Mutating a nanobody against a DUF2188 domain

The target is a DUF2188 domain-containing protein from Brevundimonas sp.

Target sequence: MITSGRHVISGLRGGWRVRMTGAHKATRVFPTREEAIAFARAETRREGGDLFIHNDDGTVDDVRTYERRVG

Starting nanobody, numbered sequentially along the chain: QVQLVESGGGLVQAGGSLRLSCAVSGRTSSINHMGWFRQAPGKEREFVATIALRFNILLYADSVKGRFTISRDTAKNMVFLQMNSLKIEDTALYYCAVSTQKYVSGSRDPAEYDYWGQGTQVTVSS

In silico complex, binder last:
């Protein structure tokens, strides 16, 4: 089972969460989807791995796979 | 190399249905996305649907959600697009495409797809 990767998901009480696959708690919470995506993209590009971006309804909108940055 | 051949296009009345097929052959072991794009005259190629194979996740353009269904037959290396409740604005040349790139910065971006079919025309009339 893949345990690495980040999800950008909407919160039940508003806001947008960045959460690792399989984690119970969010890594960070942002007021907007755009901010959550920017944060998650930067982290995933740095570490390498998969990024799942969700719609407001919870379905997946996009999947990205980044090569780890060296340096 | 990967070869893609689309079929199933045609003329259909609005509200009707069509099922597109794409036969995929060649070096298929590195394929990580199989999808459909379309291009209407005078417009840019637009995303319709894709399967992210590594995750078995289906993605759809907002304009087709609930009407179109993407699926695959792994044994036959085929991908399908079932198109229901067709509208005049669905008229386009429909392309099957695959990505074999290990890293993909956007599953909906046609630039991430490195093999393309020649297209099958879908024309929806009133």
């Amino acid at each position: 089972m893949i345990t690495s990767g980040r999800h950008v998901i909407s919160g039940l009480r508003g806001g947008w969460r960045v959460r690792m696959t399989g984690a119970h708690k969010a890594t960070r919470v942002f007021p907007t989807r755009e901010e959550a995506i920017a944060f998650a993209r930067a982290e995933t590009r740095r570490e390498g791995g998969d990024l799942f971006i969700h719609n407001d309804d919870g379905t997946v909108d996009d999947v990205r796979t980044y090569e780890r940055r060296v340096g | 190399q990967v070869q893609l051949v689309e079929s199933g296009g045609g003329l259909v009345q609005a509200g009707g249905s069509l099922r597109l097929s794409c036969a995929v052959s060649g070096r298929t072991s590195s394929i990580n996305h199989m999808g459909w794009f379309r291009q209407a005259p005078g417009k840019e190629r637009e995303f319709v649907a894709t399967i992210a194979l590594r995750f078995n996740i289906l993605l759809y353009a907002d304009s087709v959600k609930g009407r179109f269904t993407i699926s695959r037959d792994t044994a036959k290396n085929m991908v399908f697009l079932q198109m229901n409740s067709l509208k005049i604005e669905d008229t386009a040349l429909y392309y099957c495409a695959v990505s074999t790139q290990k890293y993909v910065s956007g599953s909906r971006d046609p630039a991430e797809y490195d093999y393309w079919g020649q297209g099958t025309q879908v024309t929806v009339s009133s």

All structures and binding outcomes here are computational predictions, with no experimental measurement behind them.

Round 1. Q: The nanobody's Arg54, in the CDR2 loop, forms a salt bridge with target Asp50 and a hydrogen bond to target Thr65. What does tyrosine in place of Arg54 do? A: Predicted affinity decreases sharply, and the starting design remains the parent. The model finds no reliable binding pose. Tyrosine can donate a hydrogen bond, but it probably cannot replace the positive charge facing Asp50.

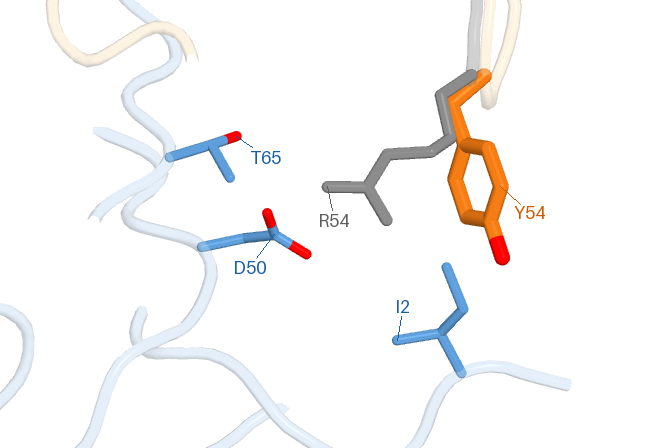
Tyrosine in place of Arg54, overlaid on the parent's pose near target Asp50 and Thr65, with the old side chain gray, the new one orange and target residues blue. The close-ups each come from a single predicted structure, whose polar contacts are dashed; a bond that most other predictions lack is treated as absent in the text.

Round 2. Q: How does leucine in place of Arg54 fare opposite target Asp50 and Thr65? A: It is predicted to weaken binding greatly and is discarded. The variant's placement is uncertain. Leucine offers neither charge nor a side-chain hydrogen bond, which likely leaves both polar groups without their partner.

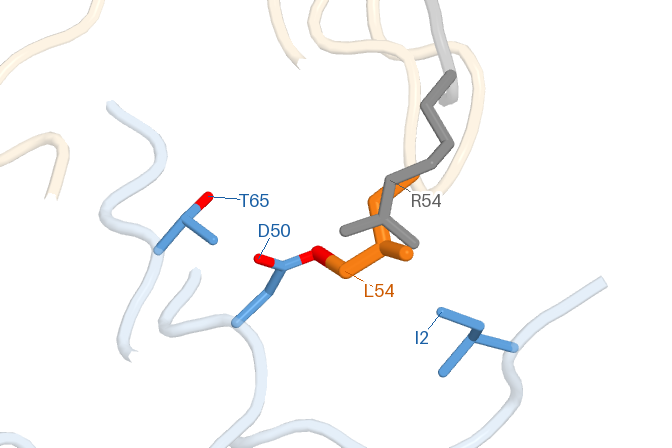
Leucine in place of Arg54, with target Asp50 and Thr65.

Round 3. Q: What about valine in place of Arg54, the partner of target Asp50 and Thr65? A: This variant is far inferior by the score, so the parent stays. Again no dependable pose emerges. With large and small neutral replacements faring alike, arginine's charge and reach seem to matter more than bulk.

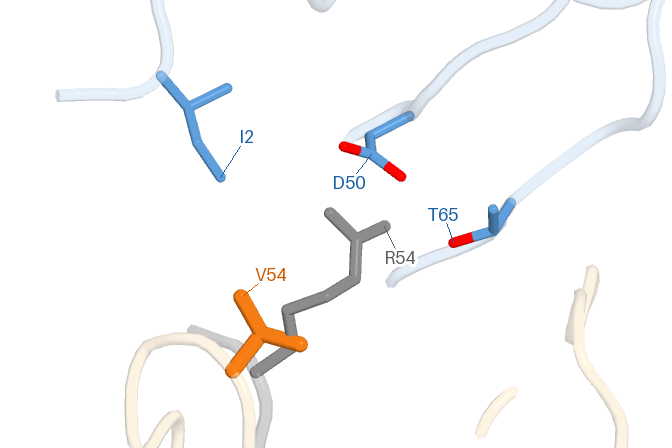
Valine in place of Arg54, overlaid on the parent's pose near target Asp50 and Thr65.

Round 4. Q: The nanobody's Ser105, in CDR3, has a backbone hydrogen bond with target Arg64. What follows from aspartate in place of Ser105? A: The design is less likely to bind, by the model, and is set aside. Its pose is unresolved. An acid near an arginine looks chemically reasonable, and the contacts do not explain the result.

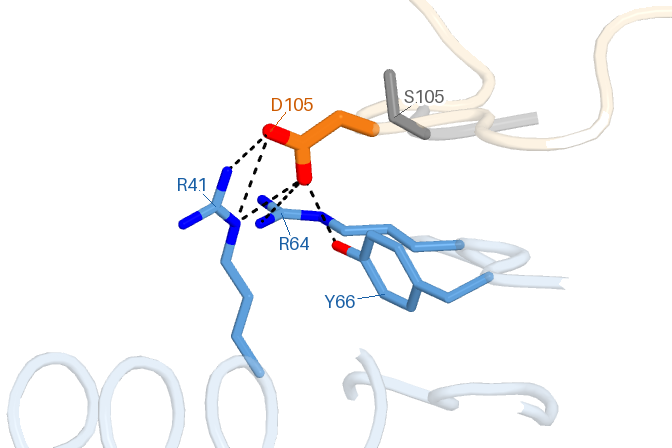
Aspartate in place of Ser105, with target Arg41, Arg64 and Tyr66.

Round 5. Q: In the nanobody, Asn56 of CDR2 has no lasting target contact, while Val104 of CDR3 makes a backbone-to-backbone hydrogen bond with target Thr65. What happens with aspartate in place of Asn56 and tyrosine in place of Val104? A: Predicted affinity increases, and this becomes the parent. Asp56 also makes no consistent contact. Tyr104 keeps the backbone bond, adds a hydrogen bond to Thr65 and lies against target Val63, Arg64 and Thr65. A broad ring covering this strand is a plausible cause, though the round does not separate the mutations.

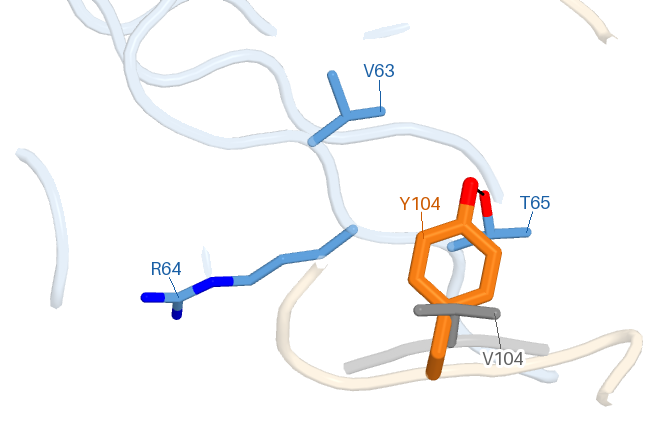
Tyrosine in place of Val104, with target Val63, Arg64 and Thr65.

Round 6. Q: Leu59, in the nanobody's CDR2, rests against target Asp61 and Asp62. What is the effect of tyrosine in place of Leu59? A: It is predicted to diminish binding severely and is not kept. The model cannot place the variant with confidence. A rigid aromatic ring may be too bulky for this spot along the strand.

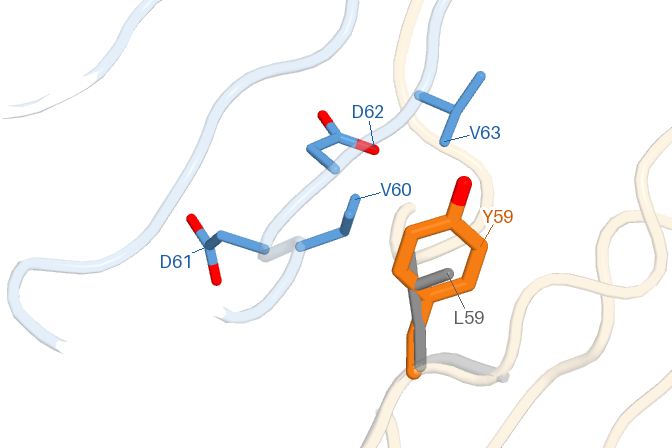
Tyrosine in place of Leu59, overlaid on the parent's pose near target Val60 through Val63.

Round 7. Q: The nanobody's Ser107, in CDR3, hydrogen-bonds through its backbone to target Asp62 and Val63, and through its side chain to the Val63 backbone. How does leucine in place of Ser107 compare? A: It is much less likely to bind, by the model, so serine stays. No convincing pose is found. Leucine lacks the hydroxyl and probably crowds a place where the backbones must come close.

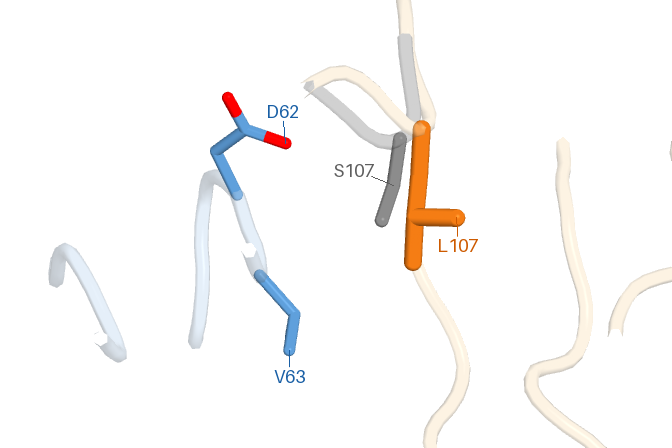
Leucine in place of Ser107, overlaid on the parent's pose near target Asp62 and Val63.

Round 8. Q: The nanobody's Leu59 touches target Asp61 and Asp62, and its Tyr104 covers target Val63 through Thr65, hydrogen-bonding to Thr65. What comes of glycine in place of Leu59 with histidine in place of Tyr104? A: Predicted affinity decreases steeply, and the parent stands. The binding arrangement is uncertain. Glycine removes a side chain and histidine shrinks a ring, so lost packing at either position, or both, could be responsible.

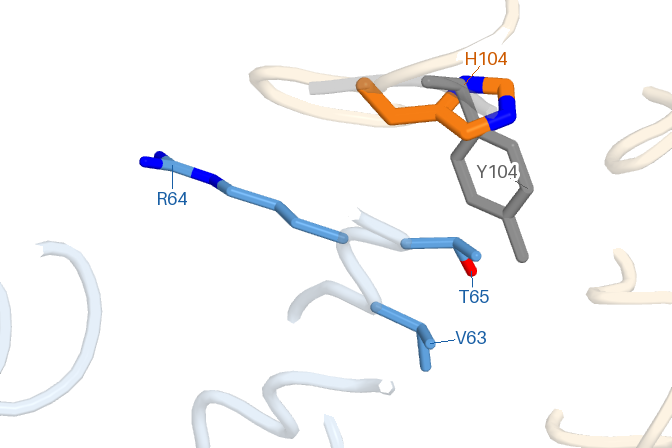
Histidine in place of Tyr104, with target Val63, Arg64 and Thr65.

Round 9. Q: In the nanobody, Phe55 of CDR2 sits against target Asp50, Phe52 and Val63, and Tyr103 of CDR3 against target Thr65, Tyr66 and Glu67. What do leucine in place of Phe55 and phenylalanine in place of Tyr103 do together? A: The pair is far inferior by the score and is dropped. There is no trustworthy pose to inspect. Both swaps look conservative, yet one removes a ring beside Phe52 and the other a hydroxyl among polar residues. Either loss may matter.

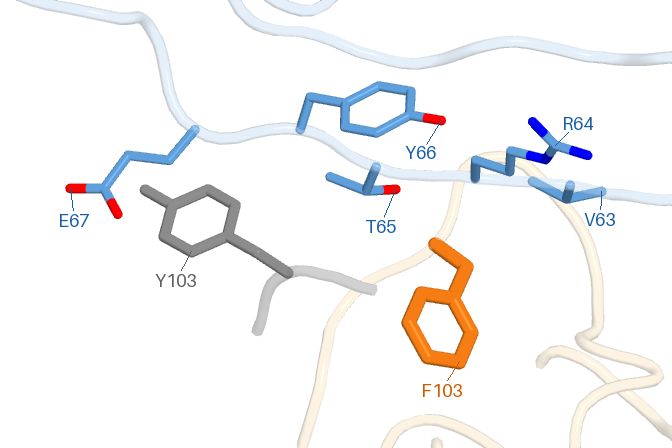
Phenylalanine in place of Tyr103, overlaid on the parent's pose near target Val63 through Glu67.

Round 10. Q: In the current parent, Ser105 keeps its backbone hydrogen bond with target Arg64 and also touches target Tyr66. What does aspartate in place of Ser105 do here? A: It is predicted to strengthen binding, giving a new parent. Asp105 forms salt bridges with target Arg64 and with Arg41, on a helix, and both hydrogen-bonds to and leans on Tyr66. The nanobody's Leu59 also gains contact with target Val60. The same mutation lost ground in round 4, before Asp56 and Tyr104 were present. Perhaps Tyr104 steadies the loop so that the acid can reach this positive patch.

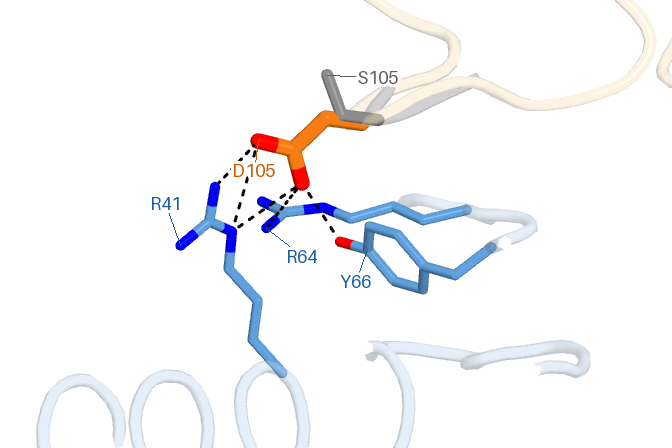
Aspartate in place of Ser105, with target Arg41, Arg64 and Tyr66.

Round 11. Q: The nanobody's Tyr103 lies along target Thr65 through Glu67, and its Tyr104 along Val63 through Thr65, hydrogen-bonding to Thr65. What results from tryptophan in place of both Tyr103 and Tyr104? A: Predicted affinity decreases, and the tyrosines are retained. The tryptophans cover the same residues. Trp104 keeps the backbone bond to Thr65 but trades the other Thr65 hydrogen bond for one to the Val63 backbone. That trade or the added bulk may account for the decline.

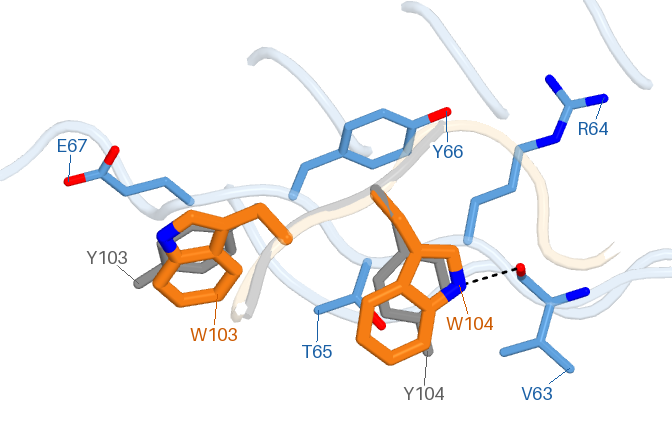
Tryptophan in place of Tyr103 and Tyr104, with target Val63 through Glu67.

Round 12. Q: The same tyrosines together span target Val63 through Glu67. How does the nanobody fare with lysine in place of Tyr103 and valine in place of Tyr104? A: It is far less likely to bind, by the model, and neither mutation is kept. No pose is well supported. Lysine could in principle pair with Glu67, but removing both rings probably costs too much packing.

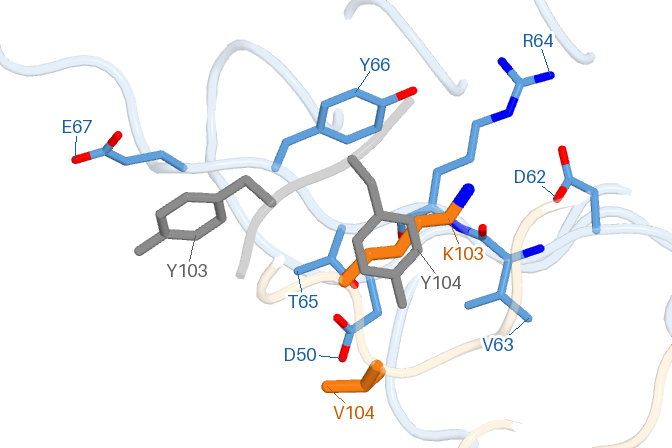
Lysine in place of Tyr103 and valine in place of Tyr104, overlaid on the parent's pose near target Asp50 and Asp62 through Glu67.

Round 13. Q: What does leucine in place of Tyr104 do to the nanobody's contact with target Val63, Arg64 and Thr65? A: It is predicted to weaken binding greatly, so Tyr104 remains. Leu104 holds only the backbone bond to Thr65. Elsewhere, the nanobody's Arg54 and Tyr103 lose their contacts with Thr65, and Ser107 loses its backbone-to-backbone bond with Val63. New contacts, from nanobody Ile57 to Val63 and Lys102 to target Glu67, do not compensate. Tyr104 thus appears to support its neighbors as well as making contacts itself.

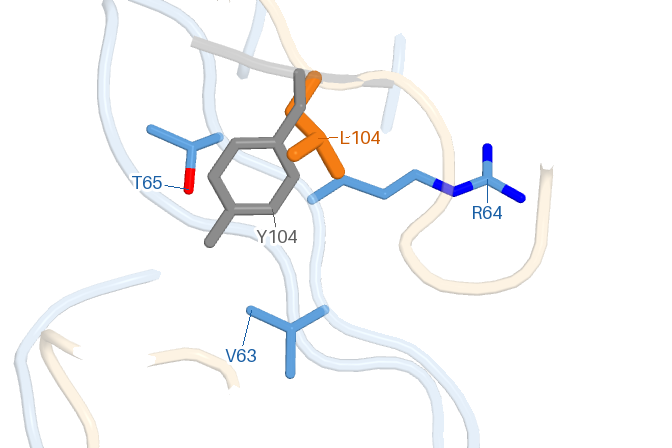
Leucine in place of Tyr104, with target Val63, Arg64 and Thr65.

Round 14. Q: The nanobody's Leu59 now rests on target Val60 and Asp61. What happens with methionine in place of Leu59? A: The mutation is predicted to boost binding and is carried forward in a new parent. Met59 extends over Val60, Asp61, Asp62 and Val63, and the nanobody's Ile57 gains contact with Val63. A long, flexible, unbranched side chain can probably follow this surface more closely than leucine or a rigid tyrosine can.

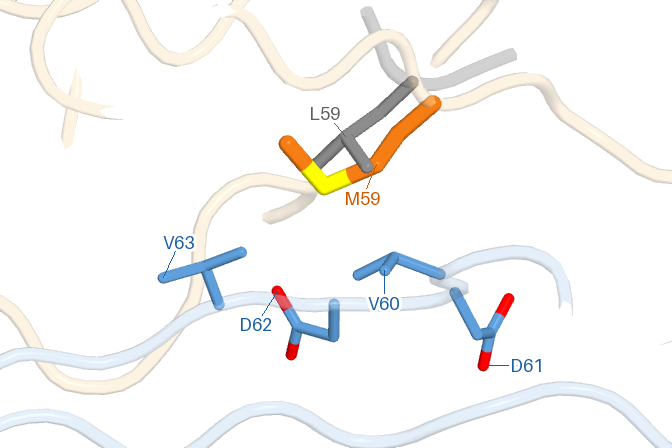
Methionine in place of Leu59, with target Val60 through Val63.

Round 15. Q: The nanobody's Tyr103 still lies against target Thr65, Tyr66 and Glu67. How does histidine in place of Tyr103 perform? A: Predicted affinity decreases substantially, leaving the parent unchanged. His103 touches only Tyr66, and Tyr104 loses contact with target Val63, although the nanobody's Lys102 now reaches Glu67. The smaller ring seems unable to span this stretch and may unsettle its neighbor.

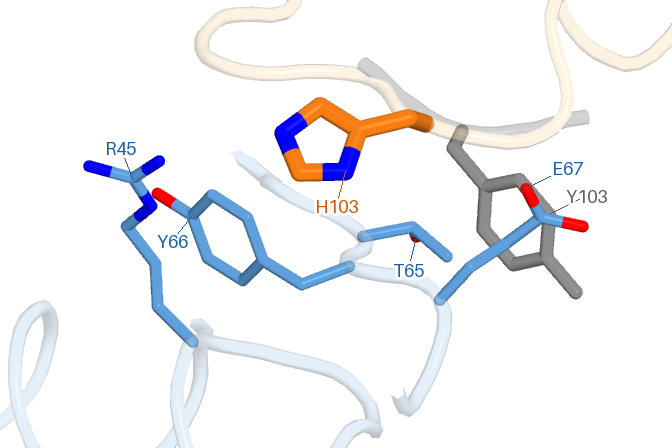
Histidine in place of Tyr103, with target Arg45, Thr65, Tyr66 and Glu67.

Round 16. Q: The nanobody's Arg54 retains its salt bridge with target Asp50 and hydrogen bond to Thr65. What does asparagine in place of Arg54 do? A: It is inferior by the score, and arginine stays. Asn54 makes no sustained target contact. Although polar, it is short and neutral, which again suggests a need for reach and positive charge.

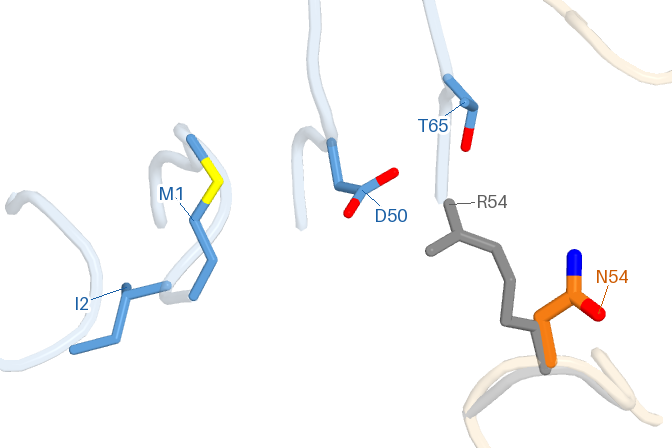
Asparagine in place of Arg54, with target Met1, Ile2, Asp50 and Thr65.

Round 17. Q: In the nanobody's CDR3, Lys102 only grazes target Thr65, while Tyr103 covers Thr65 through Glu67. What follows from arginine in place of Lys102 and alanine in place of Tyr103? A: Together they are predicted to diminish binding, and the parent is kept. Arg102 forms a salt bridge with Glu67, but Ala103 touches only Glu67. The new charge pair apparently cannot make up for the missing ring, though Arg102 is not tested alone.

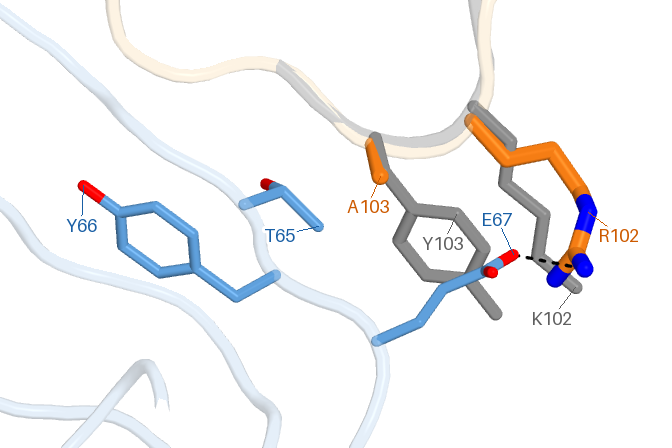
Arginine in place of Lys102 and alanine in place of Tyr103, with target Thr65, Tyr66 and Glu67.

The best design is the parent from round 14, carrying Asp56, Met59, Tyr104 and Asp105. It is far superior to the start by the score, and its predicted interface is moderately confident.

Final sequence: QVQLVESGGGLVQAGGSLRLSCAVSGRTSSINHMGWFRQAPGKEREFVATIALRFDILMYADSVKGRFTISRDTAKNMVFLQMNSLKIEDTALYYCAVSTQKYYDGSRDPAEYDYWGQGTQVTVSS

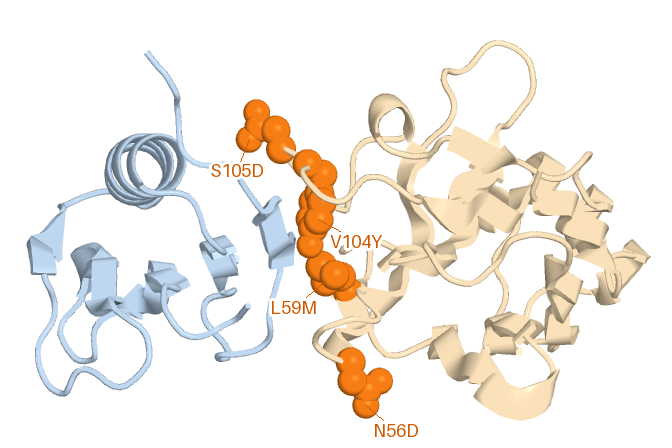
The final complex, with the target pale blue, the nanobody pale orange and side chains that differ from the start as orange spheres.

The predictions favor a binder that follows the target's strand from Asp61 to Thr65 and the loop residues at either end. In CDR2, they favor a long, positive arginine at 54 for target Asp50, hydrophobic Phe55 and Ile57 against target Phe52 and Val63, and flexible methionine at 59. In CDR3, they favor tyrosines at 103 and 104, a small serine at 107 for backbone hydrogen bonding, and aspartate at 105 for target Arg41 and Arg64, an advantage seen only with Asp56 and Tyr104 present. The nanobody's Arg108 pairs with target Asp61, but like Ile57 it is never varied, and Phe55 is changed only alongside another mutation.

The predictions argue against neutral residues at 54, bulky tyrosine at 59 or leucine at 107, and against shrinking either tyrosine or enlarging both to tryptophan.